The target is an RCK N-terminal domain-containing protein from Bacilli.

Target sequence: MANSHQQQSFAVLGLGKFGMALPMALLQADQDVFLVIDSNEEVVNDVAHLVTHAVIADATDEDELRDLDIGSFDHVFVTMGENVEGSIITTMLAKKIGAPDVTTRANN

Starting minibinder: NRIRVRNLDLPPVNLSELPIPELARRIKEIREAAVAQVEEQLGAPAPRVFFKFDDDGNGKIDRIELYVEVPDGDVVFVFDKNGTLVEVQ

The predicted pose of the binder on its target:
Amino acid sequence: MANSHQQQSFAVLGLGKFGMALPMALLQADQDVFLVIDSNEEVVNDVAHLVTHAVIADATDEDELRDLDIGSFDHVFVTMGENVEGSIITTMLAKKIGAPDVTTRANN
Amino acid sequence: NRIRVRNLDLPPVNLSELPIPELARRIKEIREAAVAQVEEQLGAPAPRVFFKFDDDGNGKIDRIELYVEVPDGDVVFVFDKNGTLVEVQ
């Protein structure tokens, strides 16, 4: 409701090659990073102190994405590293769930 | 450095009718074909490549934008719901 006051909510699905760089960049731009998910527990533990929720989850699992309410975030970033096909699957699931703005890194 | 884009030689297919795994493979093919044309002309890998999918509220793919970084900004490939290249920016 009050998120129209110059801050937007972000979810980052997978940290991939970006690792901590994307969450850190969003925080430096004074943006709330409400959710980060990654299937790797160590990655999640490393980011847990920087974001509202850091969750160990499979971003290609539709039920897990729905449980996390992915469609409620203003912006969803999908950055699952070298797994371009997996990134696209996650992107399509996020769109199906209702995420309004999905950006998918597709390098190499 | 103006990048010249040629036909991607990919047959059209209604992307919204594909199961998600097949859709992902098709979009990966689109990405590979488009990026190859840019990188061939650059002589180097593109530093940044990403997709944006249009938020039209209907839950279906109406428009896909593929951004490929080049020295003068981005080359943007625009695809319609059939995966057909309809614009290059």
């Amino acid at each position: 409701m009050a998120n129209s006051h110059q801050q937007q909510s972000f979810a980052v699905l997978g940290l991939g090659k970006f690792g901590m760089a994307l969450p850190m960049a969003l925080l430096q731009a004074d943006q709330d990073v409400f959710l980060v998910i990654d299937s790797n527990e160590e990655v999640v533990n490393d980011v847990a102190h920087l974001v509202t929720h850091a969750v160990i989850a499979d971003a290609t699992d539709e039920d897990e994405l729905r449980d996390l309410d992915i469609g409620s975030f203003d912006h969803v970033f999908v950055t699952m590293g070298e797994n371009v096909e997996g990134s696209i699957i996650t992107t399509m699931l996020a769109k199906k769930i209702g995420a309004p703005d999905v950006t998918t890194r597709a390098n190499n | 450095n103006r990048i010249r884009v040629r036909n991607l030689d990919l047959p059209p297919v209604n992307l919204s009718e594909l199961p998600i795994p097949e859709l992902a493979r098709r979009i990966k093919e689109i990405r590979e074909a488009a990026v190859a044309q840019v990188e061939e002309q650059l002589g180097a890998p593109a530093p940044r490549v990403f997709f944006k999918f249009d938020d039209d509220g209907n839950g279906k793919i109406d428009r896909i934008e593929l951004y490929v970084e080049v020295p003068d900004g981005d080359v943007v490939f625009v695809f319609d719901k059939n995966g057909t290249l309809v614009e290059v920016q």

All structures and outcomes here come from computational prediction, not measurement.

The first variant put threonine in place of binder Asp54, which grazed target Lys95. Predicted affinity held level, so the baseline stayed. Thr54 made no lasting contact, while neighboring Asp55 settled against that lysine.

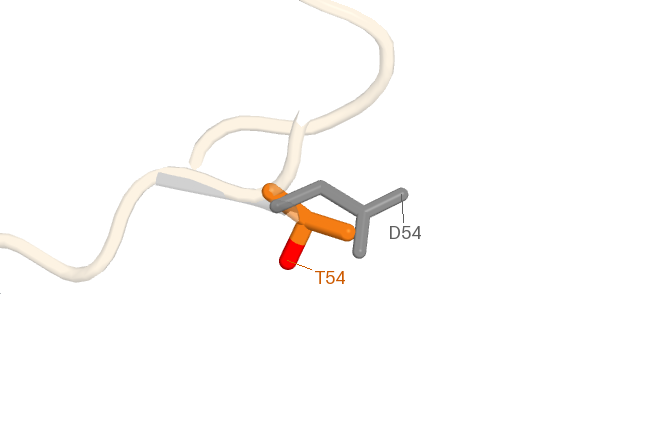
Threonine in place of Asp54, with the old side chain gray and the new one orange; target residues, blue in close-ups, are too distant to appear. Only one of the repeated predictions is pictured each time, with dashes for its possible hydrogen bonds; only those that persist from model to model count as bonds in the text.

Next came proline in place of Ile20, a binder helix residue resting on target Ile89, Met92 and Leu93. The variant ranked far worse and could not be docked reliably. Proline offers less nonpolar reach and lacks a backbone NH, so it may have disturbed both packing and helix.

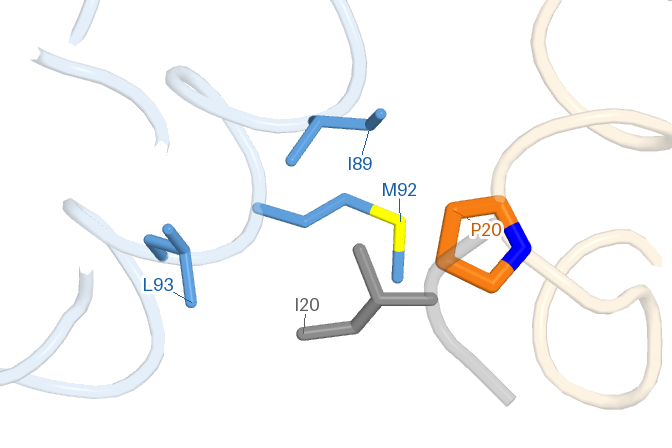
Proline in place of Ile20, with target Ile89, Met92 and Leu93.

One turn along, isoleucine replaced Ala24, which sat against target Ile88 and Ile89. Predicted affinity fell sharply, and no convincing complex emerged. The helix probably lies too close to the target here to admit a branched side chain.

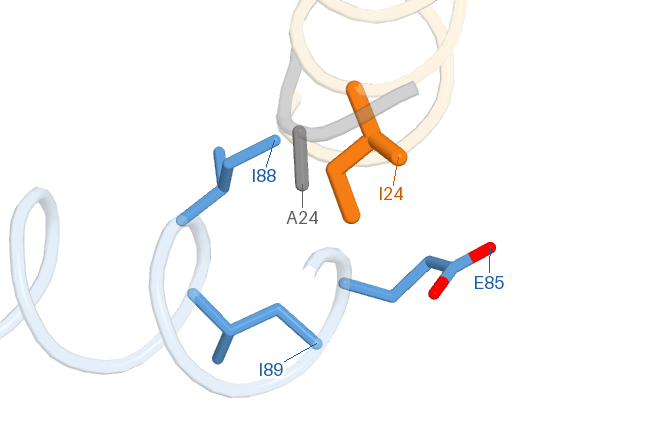
Isoleucine in place of Ala24, with target Glu85, Ile88 and Ile89.

Aspartate then replaced binder Glu32, which had no stable target contact. This ranked better and became the baseline. The shorter acid brushed target Asn108, too little to explain the gain.

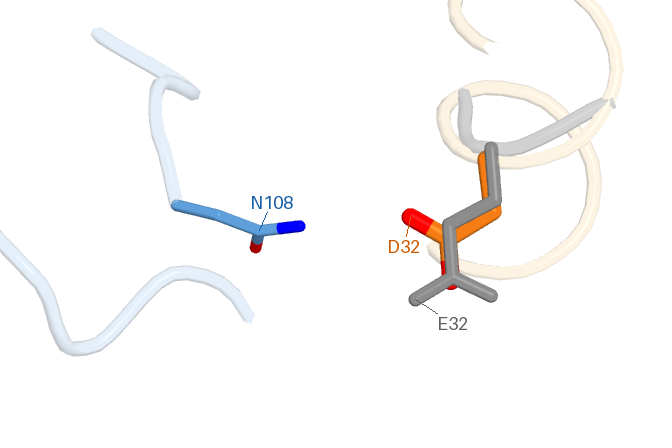
Aspartate in place of Glu32, with target Asn108.

Two changes followed in the binder's first strand: lysine in place of Val49 and aspartate in place of Phe53. The valine lay against target Ala106 and Asn107, the phenylalanine against Thr91 and Met92, and both made backbone hydrogen bonds to the target. The pair underperformed badly in silico, with no dependable pose. Burying either charge in a formerly nonpolar contact would likely be costly.

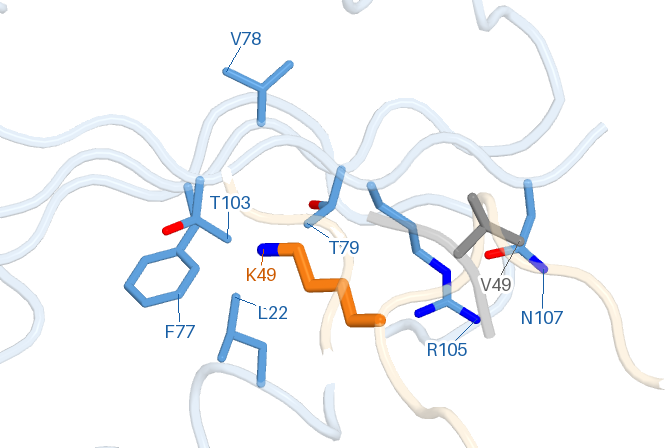
Lysine in place of Val49, overlaid on the baseline pose, with target residues including Thr103, Arg105 and Asn107.

Another variant had isoleucine in place of Arg31, which hydrogen-bonded to the backbone of target Ala106, and leucine in place of Lys52, which leaned on target Thr103. It ranked far worse, and its placement was uncertain. Neither new side chain can donate a hydrogen bond, a possible cause, though their effects could not be separated.

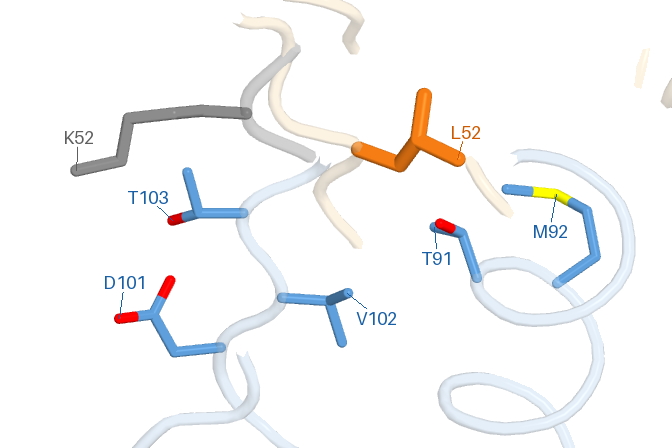
Leucine in place of Lys52, overlaid on the baseline pose, with target residues including Asp101, Val102 and Thr103.

Arginine in place of Ile20, leucine in place of Ala24, histidine in place of Arg25 and threonine in place of Phe51 came together. The first three had touched the target helix between Glu85 and Leu93, while Phe51 met target Thr104 and Ala106. Predicted affinity dropped steeply. The binder adopted a different pose, with Arg20 on target Lys17 and Phe18, and Leu24 on target Phe18 and Leu22. Crowding at position 24 may have contributed.

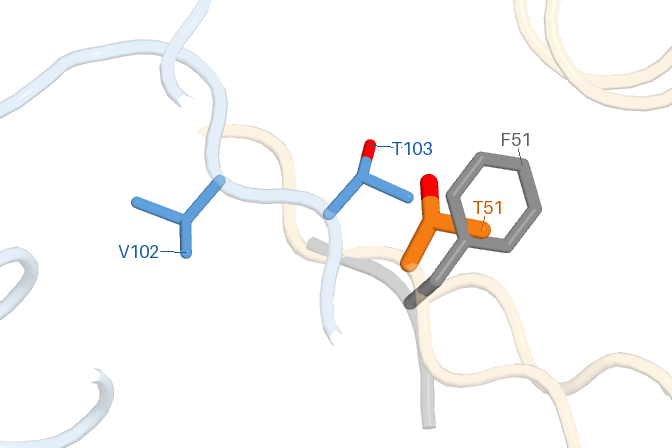
Threonine in place of Phe51, with the old binder overlaid on the variant's pose, beside target Val102 and Thr103.

Glutamine then replaced Leu23, which touched target Met92, and isoleucine replaced Val49, beside target Ala106 and Asn107. Predicted affinity rose, and both changes were kept. Each position retained its partners, while binder Lys28 gained contact with target Glu85 and binder Phe51 with target Ile88. Isoleucine suits a strand and may fill the space better, but it was not tested alone.

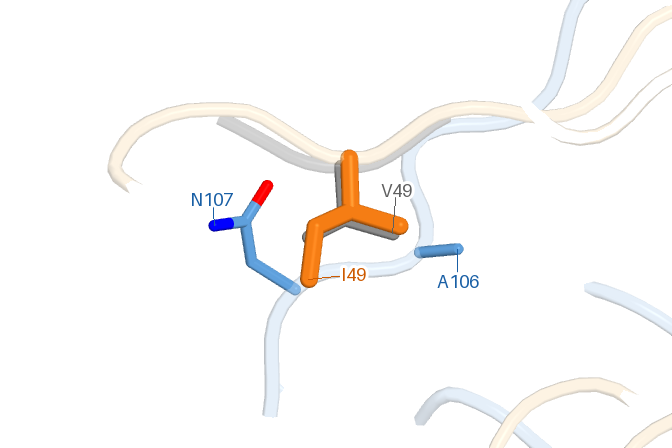
Isoleucine in place of Val49, with target Ala106 and Asn107.

Alanine in place of Arg31 tested the side chain bonded to target Ala106 on its own. The change was predicted to impair binding severely. Ala31 lost touch with the target, and binder Pro47 and Ile49 lost their hydrogen bonds to target Asn107. The arginine seems to secure this end of the interface.

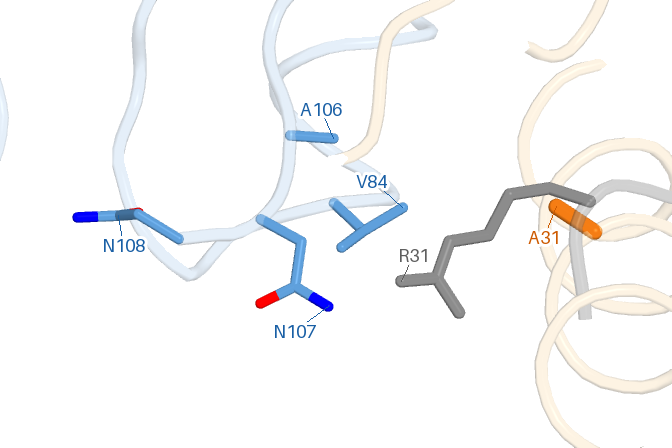
Alanine in place of Arg31, with target Val84, Ala106, Asn107 and Asn108.

The following variant carried lysine in place of Pro21, aspartate in place of Arg48, isoleucine in place of Phe51 and leucine in place of Phe53. Pro21 and Arg48 had only skimmed target Glu85 and Asn107, respectively; Phe51 packed against target Ile88 and Ala106, and Phe53 against target Thr91 and Met92. It outperformed the baseline in silico and replaced it.

Asp48 formed a salt bridge with target Arg105, which also gained contacts from binder Pro47 and Phe50. Ile51 kept its partners, Leu53 kept only Thr91, and Lys21 remained marginal. Charge pairing or a closer fit of the smaller strand residues could have helped.

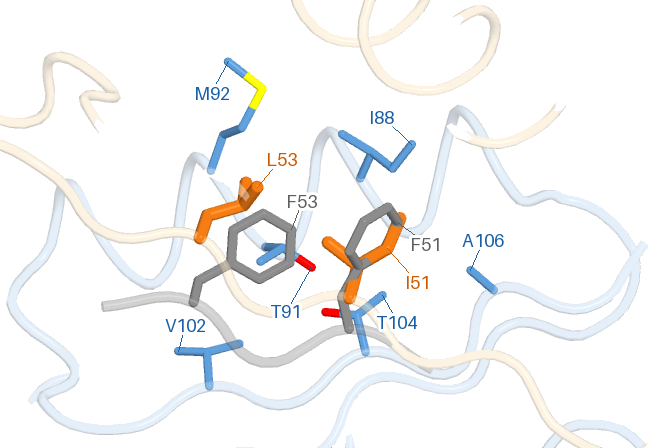
Isoleucine in place of Phe51 and leucine in place of Phe53, with target residues including Ile88, Thr91 and Ala106.

Next were leucine in place of Ala24, tyrosine in place of both Asp48 and Phe50, and isoleucine in place of Lys52. Ala24 nestled against target Ile88 and Ile89, while the three strand residues covered target Arg105, Thr103 and Asp101. Predicted affinity was much lower, with no trustworthy docking. Bulk at 24 was again a suspect, as was losing Lys52's salt bridge to target Asp101.

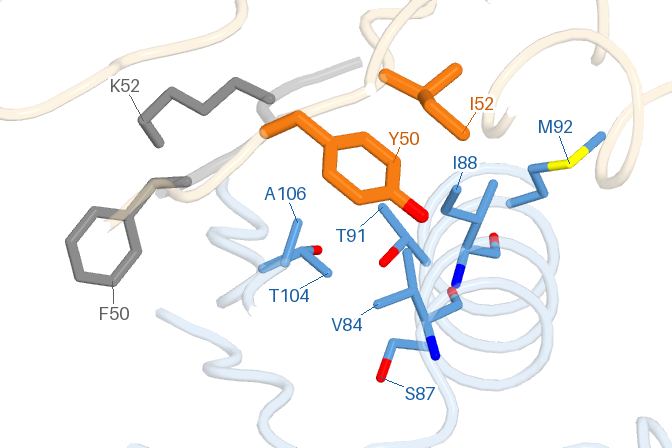
Tyrosine in place of Phe50 and isoleucine in place of Lys52, overlaid on the baseline pose, with target residues including Ile88, Thr104 and Ala106.

Tyrosine in place of Arg25, serine in place of Arg31, glycine in place of Asp32 and leucine in place of Ile49 altered residues touching target Glu85, Ala106, Asn108 and Asn107. The combination ranked far worse. Ser31 and Gly32 made no lasting contact, Tyr25 only grazed target Glu85, and Leu49 kept its backbone bonds but packed less. Given the alanine result, losing Arg31 could account for much of this.

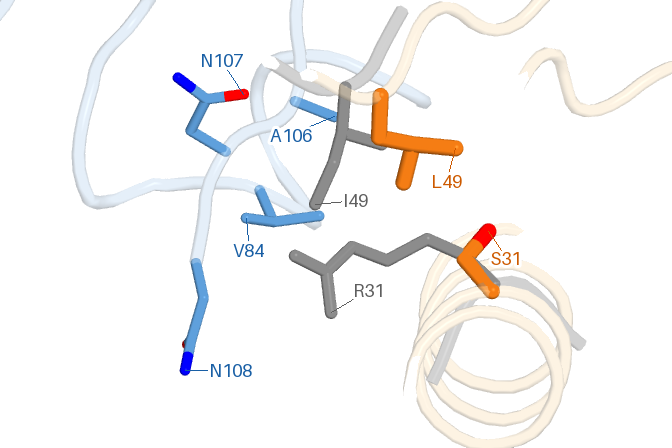
Leucine in place of Ile49 and serine in place of Arg31, with target Val84, Ala106, Asn107 and Asn108.

Glycine then replaced Asp48, the salt-bridge partner of target Arg105. Predicted affinity was essentially unchanged, and the baseline stood. Gly48 merely brushed target Asn107, while binder Arg25 formed a salt bridge with target Glu85. The Asp48 bridge appears dispensable, so it probably did not drive the earlier gain by itself.

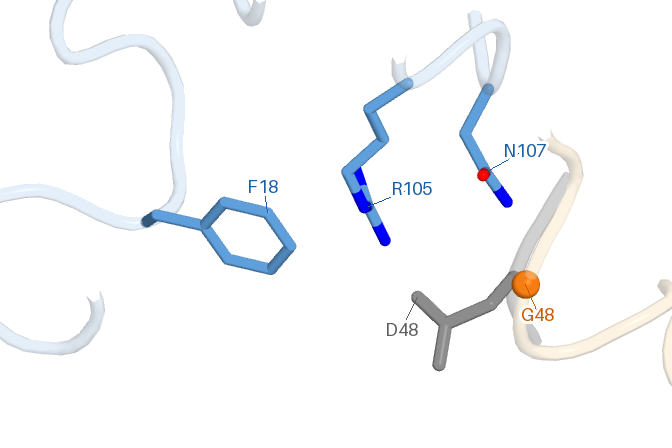
Glycine in place of Asp48, with target Phe18, Arg105 and Asn107.

Proline in place of Ile20, then on target Met92 and Leu93, was combined with arginine in place of Asp48 and phenylalanine in place of both Ile51 and Leu53. Those three had touched target Arg105, Ile88, Ala106 and Thr91. The variant underperformed by a wide margin. Pro20 only skimmed target Ile89, and contacts with target Arg105 disappeared, although both rings packed. Proline had already been damaging alone, and the other changes undid part of an earlier gain.

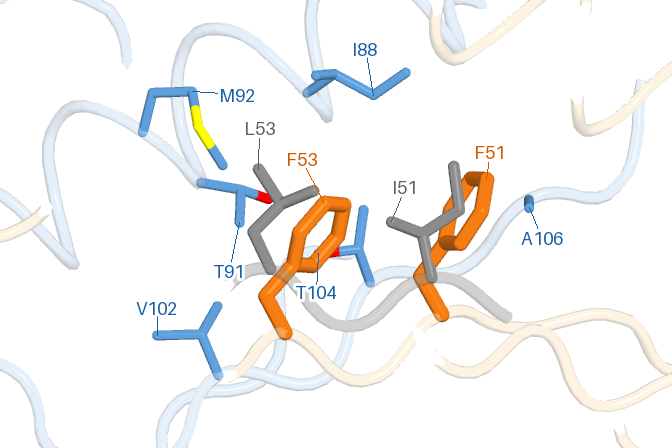
Phenylalanine in place of Ile51 and Leu53, with target residues including Ile88, Thr91, Met92 and Ala106.

Glutamate in place of Ile20, the contact for target Met92 and Leu93, came with leucine in place of Val76, which had no steady target partner. The ranking hardly moved, and neither change was kept. Glu20 still lay on target Met92 and paired with target Lys96; Leu76 stayed out of contact. Position 20 apparently tolerates a charge with a partner nearby.

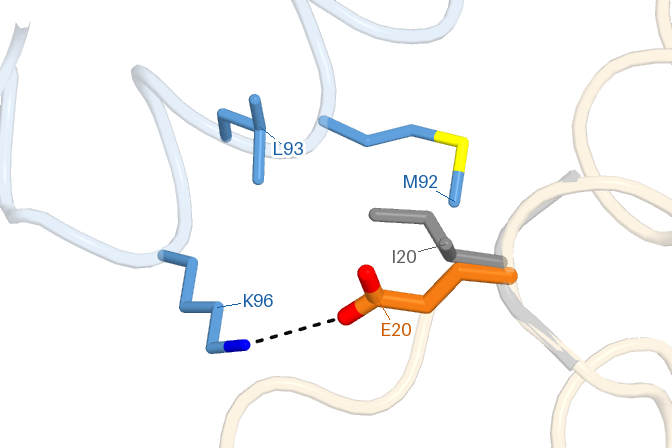
Glutamate in place of Ile20, with target Met92, Leu93 and Lys96.

Leucine then replaced Lys52, bonded to target Asp101 and Thr103, while phenylalanine replaced Leu53, on target Thr91. Predicted affinity fell a long way. Phe53 added contacts with target Ile88 and Met92, but Leu52 lost both polar bonds and only grazed target Val102. Since earlier baselines accommodated Phe53, the missing lysine is the likelier cause.

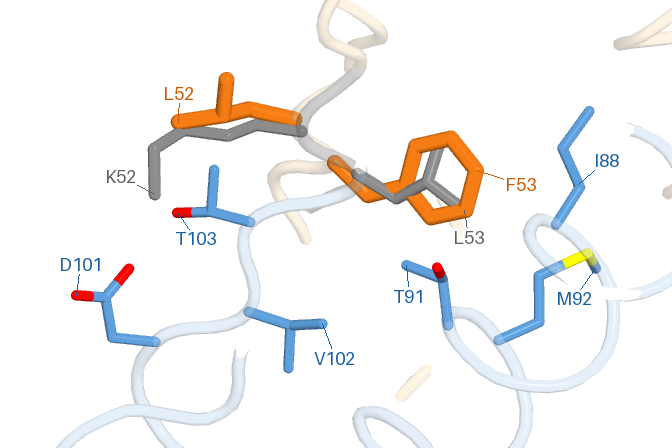
Phenylalanine in place of Leu53 and leucine in place of Lys52, with target residues including Thr91, Met92, Asp101 and Thr103.

Leucine in place of Lys21, methionine in place of Arg25 and proline in place of Lys28 changed helix residues facing target Val84, Glu85 and Ile89. Phenylalanine again replaced Leu53, beside target Thr91. Together they were predicted to impair binding greatly. Phe53 packed more widely and Pro28 met target Ile88, but binder Ile20 lost target Leu93 and binder Lys52 lost its bond to target Thr103. A mid-helix proline, or removing positive charges near target Glu85, may be responsible.

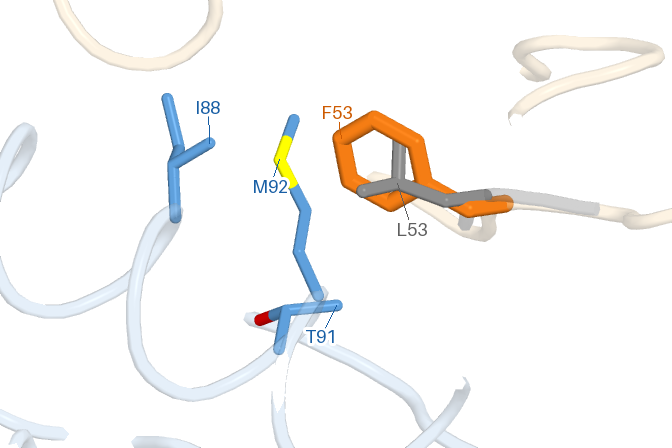
Phenylalanine in place of Leu53, with target Ile88, Thr91 and Met92.

The best design therefore carried Lys21, Gln23, Asp32, Asp48, Ile49, Ile51 and Leu53. It ranked far better than the start, with a confidently predicted interface.

Final sequence: NRIRVRNLDLPPVNLSELPIKEQARRIKEIRDAAVAQVEEQLGAPAPDIFIKLDDDGNGKIDRIELYVEVPDGDVVFVFDKNGTLVEVQ

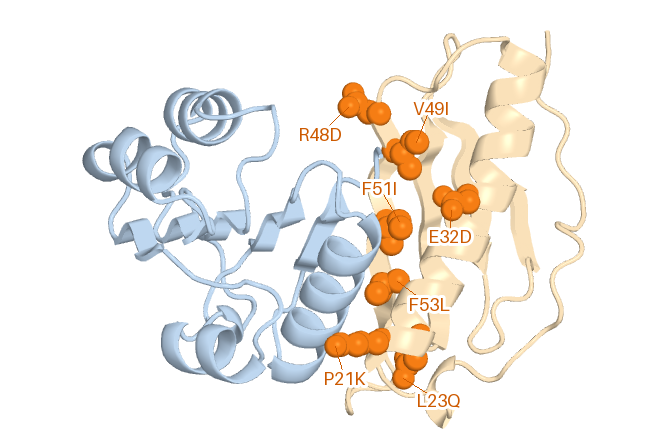
The final complex, with the target pale blue, the binder pale orange and side chains that differ from the start as orange spheres.

For this target, the predictions favor a binder helix lying across target Ile88, Ile89, Met92 and Leu93, beside a strand hydrogen-bonded to the backbone of target Thr104 and Ala106. On the binder helix, they favor tiny Ala24, nonpolar Ile27, and Arg31 reaching the backbone of target Ala106. Position 20 suits a side chain that can lie on target Met92, whether isoleucine or glutamate.

On the binder strand, they favor aliphatic residues at 49, 51 and 53, and Lys52 facing target Asp101 and Thr103; an acid at 48 looks optional. They disfavor proline at 20, bulk at 24 and replacing Arg31. On weaker evidence from combined changes, they also argue against proline at 28, charges at 49 or 53, and a nonpolar residue at 52.